# A helical minibinder against an Acinetobacter SEL1-like repeat protein

The surface this minibinder covers is a largely nonpolar stretch of helices and connecting loops on a SEL1-like repeat protein from an unclassified Acinetobacter. The 91-residue binder meets it with its second and third helices. All structures and binding effects described here come from computation, and none has been measured.

Target sequence (possibly one domain of the protein): MNKKTILALCLSAVFLMACSSKEQREFKSALKIAQSGDATAQMKVGDLYLSGTGTEQNIEQSVHWYKAAADQGTTVAFAWLMTQAYQGNSHADQVIRKMQQDGNIFLAHWVLDLAKKNS

Starting binder: GRLEREFRRLARRILRRIRRASRRARRRVRRGRSRKEALTALIREIAEAGFDLNSDKKKLKAKYGRSPTGKTTEEVEEAVARAAEDAIDAL

Co-folded model of the target and the binder:
């Protein structure tokens, strides 16, 4: 490889590191706010884990943070979990099933029926 | 009692939401959306309605110091579940 090619590869690596660093800072900032209990930030962190933005993709962590928001009464987060379970996300399905076991039979009925009818 | 009447009133609003969601889903299919796309949106809307009913029940518990009776709770939840199933079956 000539010197111009080596330089281009180095500059590309620095650019990729800088973009990753910015995303990592944004992820860490959102995570700090989510850890303080902010439901909107919890859903944001869930989205970042789902897409692998600023962090390695982690579907289980995505569901974990959406569950935290749903546990605070966030309707949108619960609806997201239900949609994910319907679409085949096994982590979301397990969370919905556990919420069923904890005492809301009509929620459990809905999830199970929808999953069975569309499997 | 007054708690139960208020819970039934809130439940009727939830039922109307589910029926509107059903009509939207059927319209989506008539307009060329796949059944899977329409059902995904319907599931989301039903989930939101059901979660809001559960939240409303908790707010009533805080307001009145007790939950609605088991009979009233069962009646409301069965009615909402039936509406959700009818909405999905119609699609």
């Amino acid at each position: 490889m000539n010197k111009k090619t080596i330089l281009a590869l180095c500059l590309s690596a620095v650019f990729l590191m800088a973009c990753s660093s910015k995303e990592q800072r944004e992820f860490k900032s959102a995570l700090k706010i989510a850890q303080s209990g902010d439901a909107t930030a919890q859903m944001k962190v869930g989205d970042l884990y789902l897409s692998g933005t600023g962090t390695e993709q982690n579907i289980e962590q995505s569901v974990h943070w959406y569950k935290a928001a749903a546990d605070q009464g966030t309707t949108v987060a619960f609806a997201w979990l239900m949609t994910q379970a319907y679409q085949g996300n096994s982590h979301a399905d397990q969370v919905i099933r556990k919420m069923q076991q904890d005492g809301n039979i009509f929620l459990a009925h809905w999830v199970l029926d929808l999953a069975k009818k569309n499997s | 009692g007054r708690l139960e009447r208020e819970f039934r009133r809130l439940a009727r609003r939830i039922l109307r939401r589910i029926r509107r969601a059903s009509r939207r889903a059927r319209r989506r299919v008539r307009r060329g959306r796949s059944r899977k796309e329409a059902l995904t949106a319907l599931i989301r809307e039903i989930a939101e309605a059901g979660f809001d009913l559960n939240s409303d029940k908790k707010k009533l518990k805080a307001k009145y110091g007790r939950s609605p009776t088991g009979k009233t709770t069962e009646e409301v939840e069965e009615a909402v579940a039936r509406a959700a199933e009818d909405a999905i079956d119609a699609l």

In the starting model, binder helix 2 runs along target Thr75, Phe78, Ala79, Met82 and Tyr86, while helix 3 lies over target Phe106, Trp110 and Leu114. Mutations are always in the binder. Each variant is built on and compared with the template, meaning the best design up to that point.

## The binder's loop and the face opposite Trp110

R33A trims a loop arginine that has no lasting contact with the target. Under this mutation, the interface is predicted to become stronger, and the variant becomes the template. Ala33 does not reach the target either, although binder Thr40 and Arg44 now rest against target Thr83. Any benefit is probably indirect, perhaps through how the loop positions helix 2.

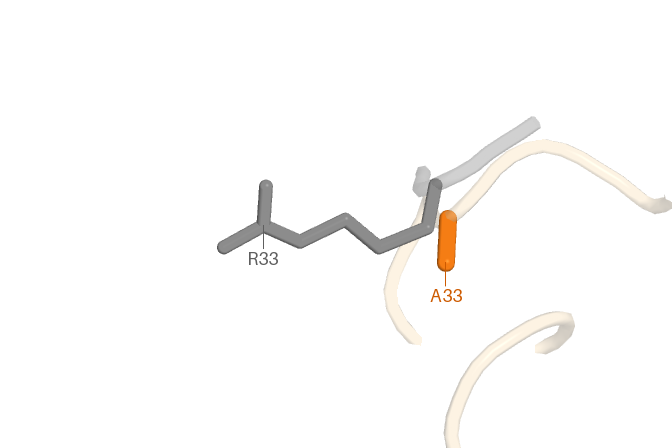
R33A, with the old side chain in gray and the new in orange; target residues, blue in the close-ups, are too distant to appear here. Each close-up shows one of several predicted models, with close polar atoms joined by dashes; only those that persist from model to model count as bonds in the text.

A84I + D89K changes helix 3, where Ala84 grazes target Trp110 and Asp89 hydrogen-bonds to target Asn118. Introduce the pair and the prediction is a large improvement in binding, so both enter the template. Ile84 sits against target Trp110 and Val111, and binder Ile88 gains target Ala115. Lys89 gives up the hydrogen bond and only brushes target Leu114 and Asn118. Better nonpolar filling at 84 is a plausible reason, but neither mutation is tested alone.

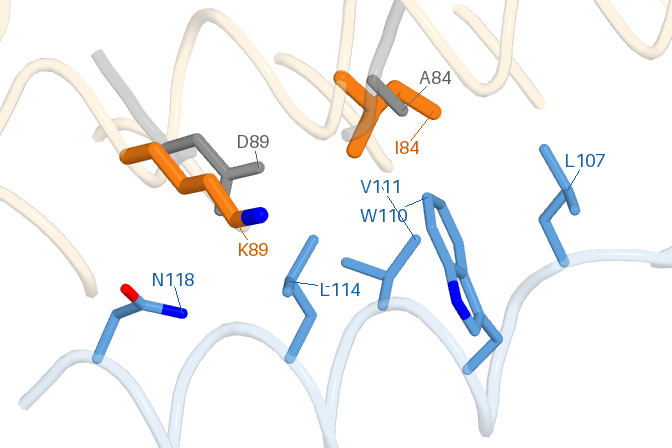
A84I + D89K beside target Leu107, Trp110, Val111, Leu114 and Asn118.

S55T + E85K alters Ser55, which stays off the target, and Glu85, which lies against target Trp110 and Leu114. The expected effect on affinity is essentially none, and the template stands. Thr55 remains out of contact, and Lys85 touches the same residues as the glutamate. Those contacts probably use the side chain's hydrocarbon stem, whichever charge is at its tip.

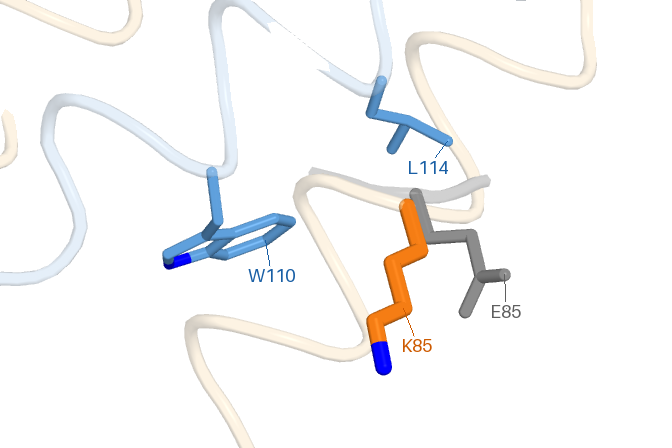
E85K beside target Trp110 and Leu114.

## Around target Thr75 and Ile105

E48V + F51Y falls in helix 2. Glu48 covers target Thr75 and Ala79, and Phe51 nestles among target Gly73, Thr74, Thr75, Phe78 and Ile105. With these mutations, the modelled interface becomes much weaker, and the pair is dropped. Val48 no longer reaches Ala79. Tyr51 hydrogen-bonds to the backbone of target Ala70 but loses Thr74, and binder Asp52 loses its hydrogen bond to Thr75. The added hydroxyl may displace the ring, though the valine could share the blame.

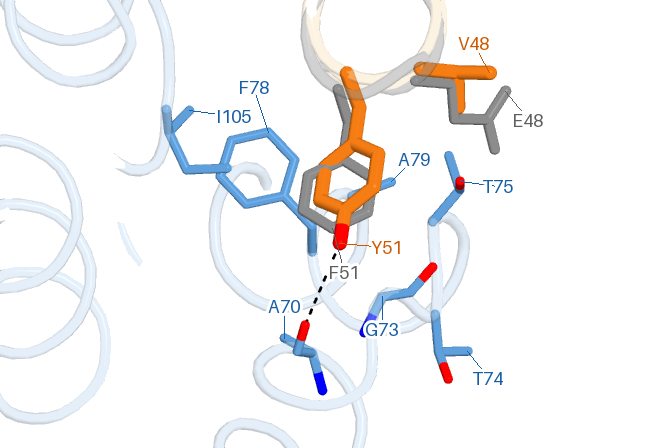
E48V + F51Y with target Ala70, Gly73, Thr74, Thr75, Phe78, Ala79 and Ile105.

N54V replaces an asparagine that lightly touches target Asn104 and Ile105. The predicted result is a decline in binding, so Asn54 stays. Val54 leans on target Ile105 and Phe106, and binder Leu53 also meets Phe106, but binder Phe51 slips off target Thr74. Valine cannot offer a side-chain hydrogen bond to this loop and sits less comfortably in a helix, either of which may outweigh the added contact.

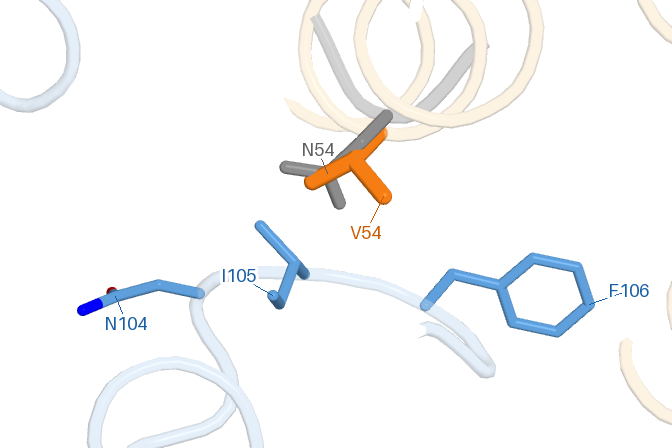
N54V next to target Asn104, Ile105 and Phe106.

E48L changes only the glutamate lying over target Thr75 and Ala79. The computed effect on affinity is detrimental, and the mutation is not kept. Leu48 holds both contacts and adds target Val76, while binder Phe51 again loses target Thr74. A branched, wholly nonpolar side chain may fit this spot less well than a flexible one with a polar tip.

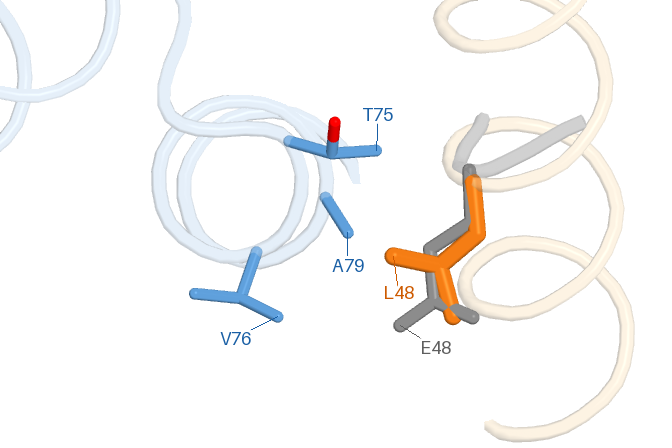
E48L over target Thr75, Val76 and Ala79.

## From target Phe106 to Asn118

R44K + I88W changes Arg44, which rests on target Thr83, and Ile88, which fits against target Leu114, Ala115 and Asn118. Under this pair, the interface is predicted to become much weaker, leaving the template as it is. Both new residues keep the old partners, so the contacts alone do not explain the loss. Tryptophan may be too bulky for position 88, but its effect cannot be separated from that of R44K.

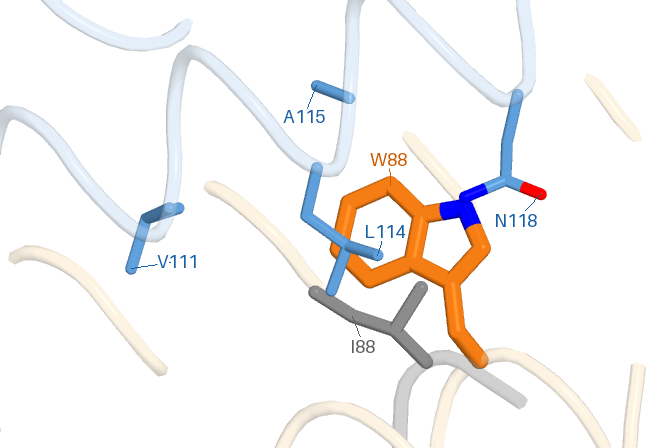
I88W against target Val111, Leu114, Ala115 and Asn118.

G50L + A81K enlarges Gly50, which has no stable target contact, and Ala81, which touches target Trp110. Introduce both and the model gives an improvement in binding, making this the new template. Leu50 reaches target Phe106, and Lys81 stretches across target Leu107 and Trp110. Both plausibly cover more nonpolar surface, and leucine also favors a helix more than glycine does. How the credit divides is unknown.

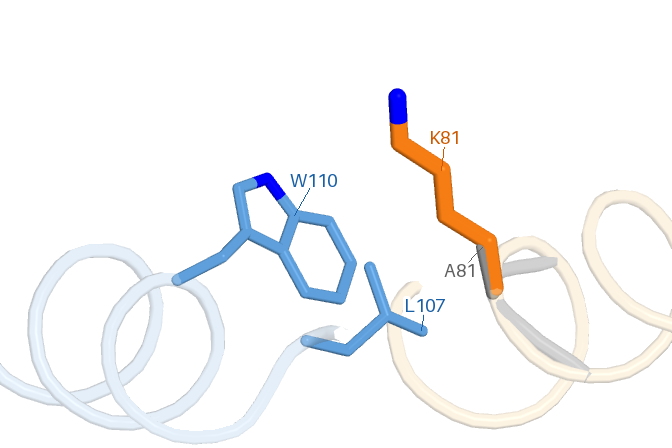
A81K beside target Leu107 and Trp110.

## The Tyr86 edge, Phe106 and the Phe78 patch

R35L + L39F sits at the start of helix 2. Arg35 hydrogen-bonds to the backbone of target Asn118 and touches Ser119, while Leu39 lies on target Tyr86. No effect on affinity is expected, and neither mutation is adopted. Leu35 leaves the target, Phe39 adds target Ala115, Asn118 and Ser119, and binder Thr40 loses Tyr86. Either gains and losses cancel, or this edge contributes little.

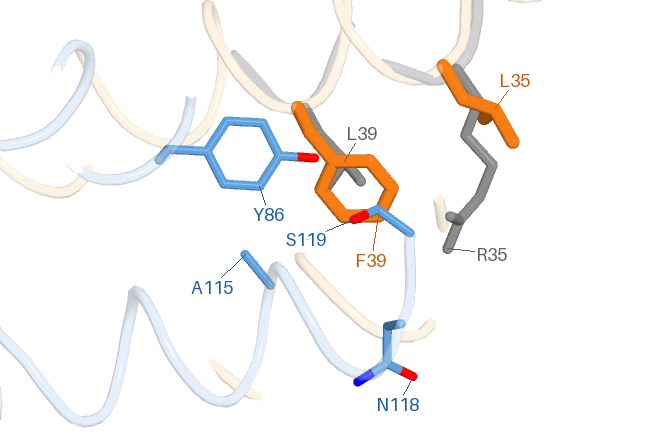
R35L + L39F near target Tyr86, Ala115, Asn118 and Ser119.

E77W + E85A removes glutamates from helix 3, Glu77 against target Phe106 and Glu85 against target Trp110 and Leu114. The computed interface becomes neither stronger nor weaker, so the glutamates stay. Trp77 extends to target Leu107, while Ala85 only skims its former partners. Both positions look tolerant, although a gain at one could hide a loss at the other.

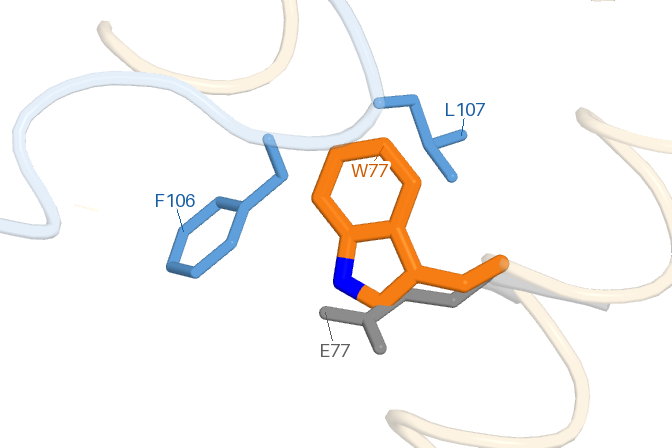
E77W beside target Phe106 and Leu107.

F51L + E77W combines that tryptophan, again in place of the glutamate on target Phe106, with a change to the ring held among target Gly73, Thr74, Thr75, Phe78 and Ile105. What the model gives is a steep decline in binding, and the variant is discarded. Trp77 again adds Leu107, but Leu51 keeps only Thr75 and Phe78. Binder Asp52 loses its hydrogen bond to Thr75, and binder Asn54 comes off Ile105. Since E77W was tolerated in the previous variant, the lost ring is the likelier cause.

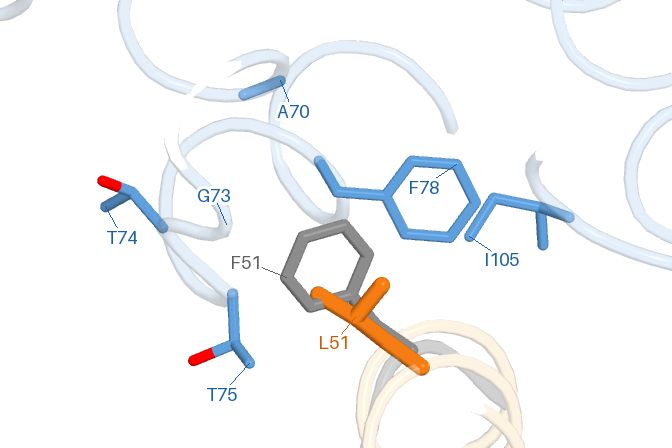
F51L with target Ala70, Gly73, Thr74, Thr75, Phe78 and Ile105.

L39F now appears alone, replacing the leucine on target Tyr86. Its predicted effect on affinity is negligible, and the template is unchanged. Phe39 again adds target Ala115, Asn118 and Ser119 while binder Thr40 loses Tyr86. Extra contact at this edge appears to bring no net benefit.

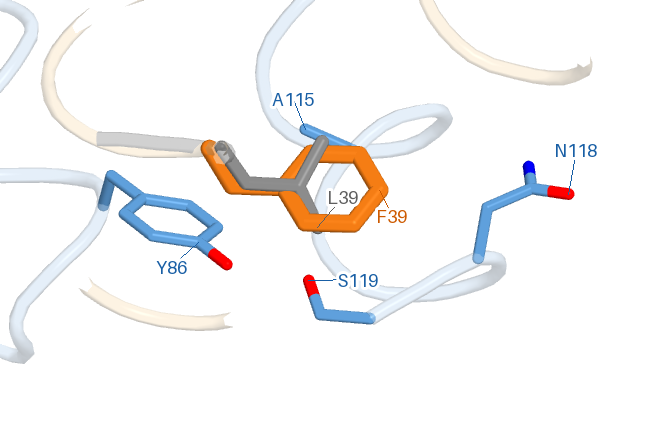
L39F among target Tyr86, Ala115, Asn118 and Ser119.

R35D reverses the charge of the arginine that reaches target Ser119 and the Asn118 backbone. Under R35D, the interface is expected to be about as strong as before, and Arg35 is retained. Asp35 does not engage the target, and binder Phe51 loses target Ile105. As with R35L, the hydrogen bond seems dispensable, perhaps because water competes for it.

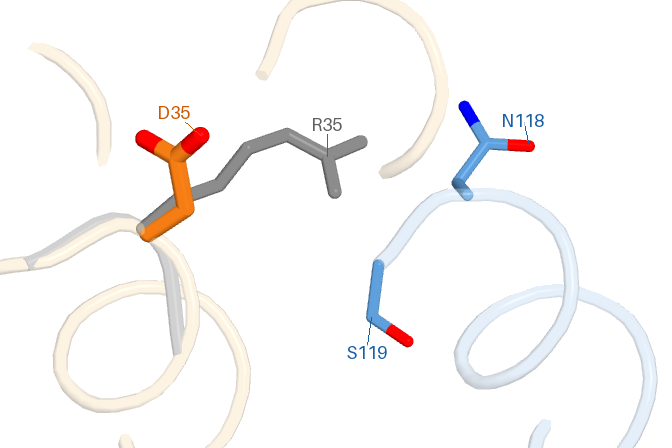
R35D near target Asn118 and Ser119.

F51I + E77L puts aliphatic side chains in place of Phe51, in its patch between target Gly73, Thr74, Thr75, Phe78 and Ile105, and Glu77, on target Phe106. Introduce these and a large decline in binding is predicted, so neither is kept. Leu77 adds target Leu107. Ile51 holds only Phe78 and Ile105, and the bond from binder Asp52 to target Thr75 disappears again. The likely problem is that isoleucine cannot span the patch as a flat ring does.

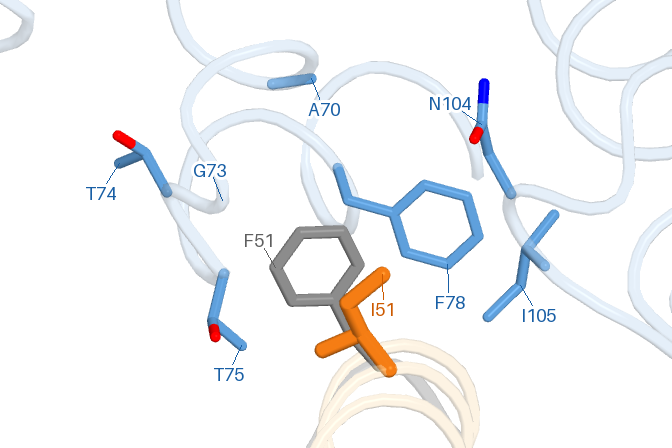
F51I with target Ala70, Gly73, Thr74, Thr75, Phe78, Asn104 and Ile105.

L39I swaps the leucine on target Tyr86 for its isomer. The modelled effect on affinity is neutral, and Leu39 remains. Ile39 makes the same contact, suggesting that this position accepts nonpolar side chains of varied shape.

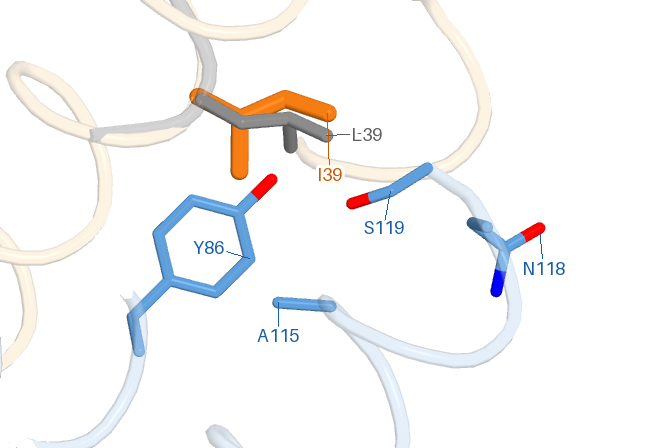
L39I near target Tyr86, Ala115, Asn118 and Ser119.

## The target helix from Thr75 to Gln87

T40E + E77L changes Thr40, which touches target Thr83 and Tyr86, along with the glutamate on target Phe106. The predicted interface is neither stronger nor weaker, and the template stays. Glu40 shifts to target Tyr86 and Gln87, binder Arg44 loses Thr83, and Leu77 keeps Phe106. That E77L is tolerated here points to F51I as the main cause of the earlier drop.

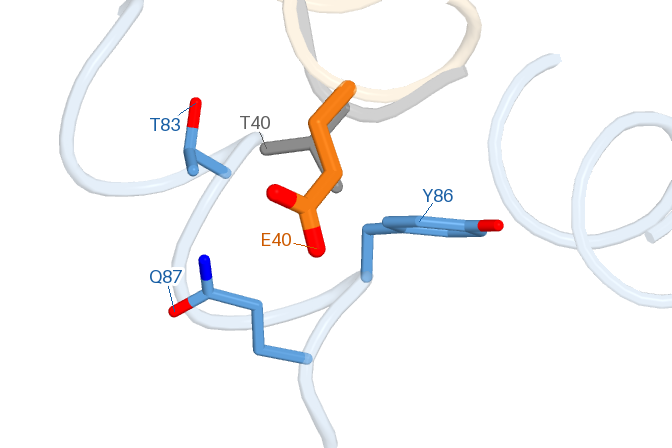
T40E beside target Thr83, Tyr86 and Gln87.

T40M + I88Y enlarges both the threonine on target Thr83 and Tyr86 and the isoleucine on target Leu114, Ala115 and Asn118. The computed outcome is a decline in binding, and the pair is set aside. Met40 adds target Gln87. Tyr88 adds target Val111 and hydrogen-bonds to its backbone, but binder Glu85 loses Leu114. Together with I88W, this suggests that an aromatic ring crowds position 88, though neither variant isolates it.

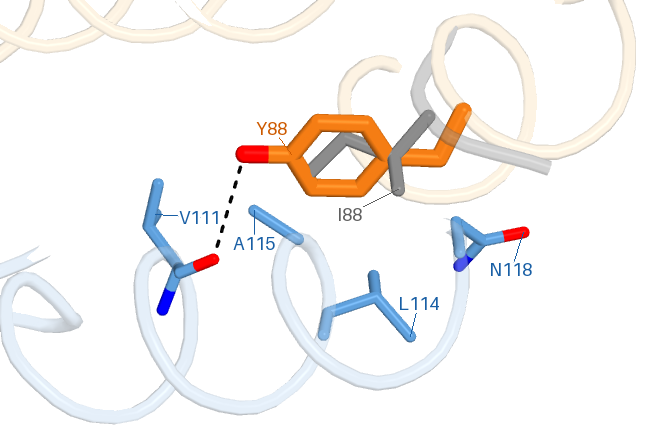
I88Y against target Val111, Leu114, Ala115 and Asn118.

K36N + E48D shortens Lys36, which grazes target Tyr86, and Glu48, which spans target Thr75 and Ala79. The expected effect on affinity is detrimental, so neither is carried forward. Asn36 hydrogen-bonds to Tyr86 while binder Thr40 loses that residue, and Asp48 falls short of Ala79. Aspartate preserves the charge, so lost reach may be the cost, although K36N could contribute.

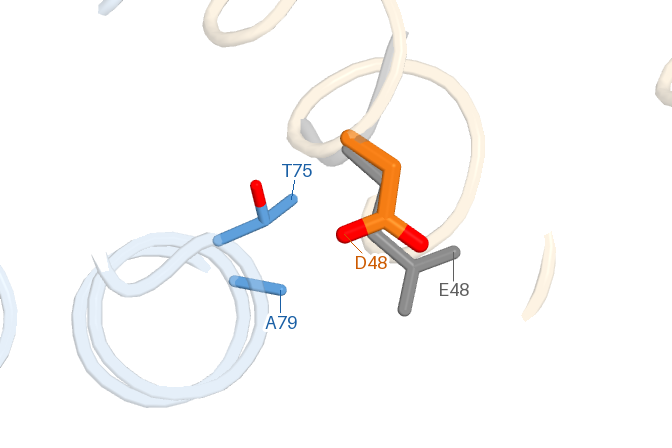
E48D near target Thr75 and Ala79.

K36R + E48K puts long, positive side chains at the same positions, replacing the lysine near target Tyr86 and the glutamate over target Thr75 and Ala79. Under this pair, the interface is predicted to stay about as strong, and the template holds. Arg36 settles on Tyr86, and Lys48 keeps both of the glutamate's contacts. Position 48 seems to depend more on a long, flexible, polar side chain than on the sign of its charge.

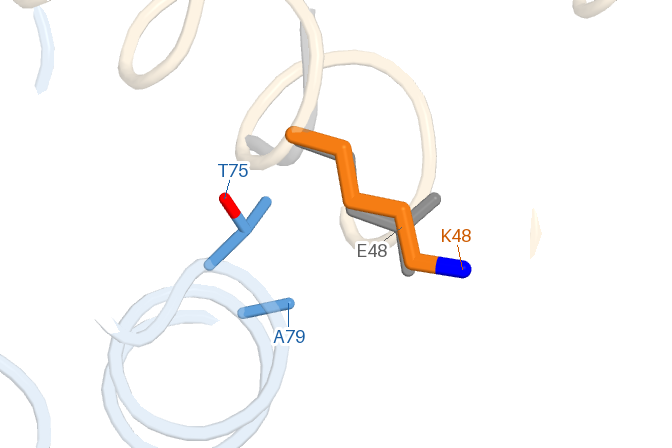
E48K over target Thr75 and Ala79.

## The interface as a whole

The best design carries R33A + G50L + A81K + A84I + D89K. It has a confidently modelled interface and is predicted to bind far better than the starting binder.

Final sequence: GRLEREFRRLARRILRRIRRASRRARRRVRRGASRKEALTALIREIAEALFDLNSDKKKLKAKYGRSPTGKTTEEVEEAVKRAIEDAIKAL

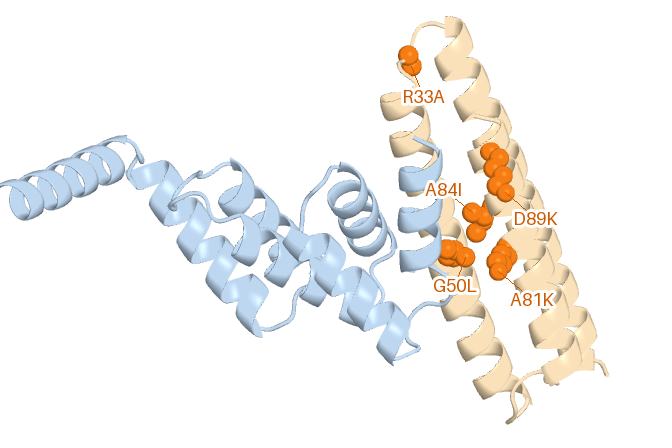
The final complex, with the target in pale blue, the binder in pale orange and the side chains that differ from the start as orange spheres.

The predictions favor phenylalanine at binder position 51, against target Phe78 and the loop around Gly73, with binder Asp52 hydrogen-bonded to target Thr75. Every variant replacing that ring fares much worse in the models and loses the bond. Nearby, they favor a long, polar side chain such as Glu or Lys at 48, and Asn at 54, which in the final model hydrogen-bonds to the backbone of target Asn104.

Over target Phe106, Leu107, Trp110 and Val111, the predictions favor filling space with hydrocarbon: binder Leu50, Ile84 and the stem of Lys81, each introduced as part of a pair. Binder Ile88 suits target Leu114 and Ala115, and Ala is preferred to Arg at loop position 33. Binder positions 35, 39, 77 and 85 appear tolerant. The changes to avoid, on these predictions, are replacing Phe51, short or branched residues at 48, valine at 54 and probably aromatic bulk at 88.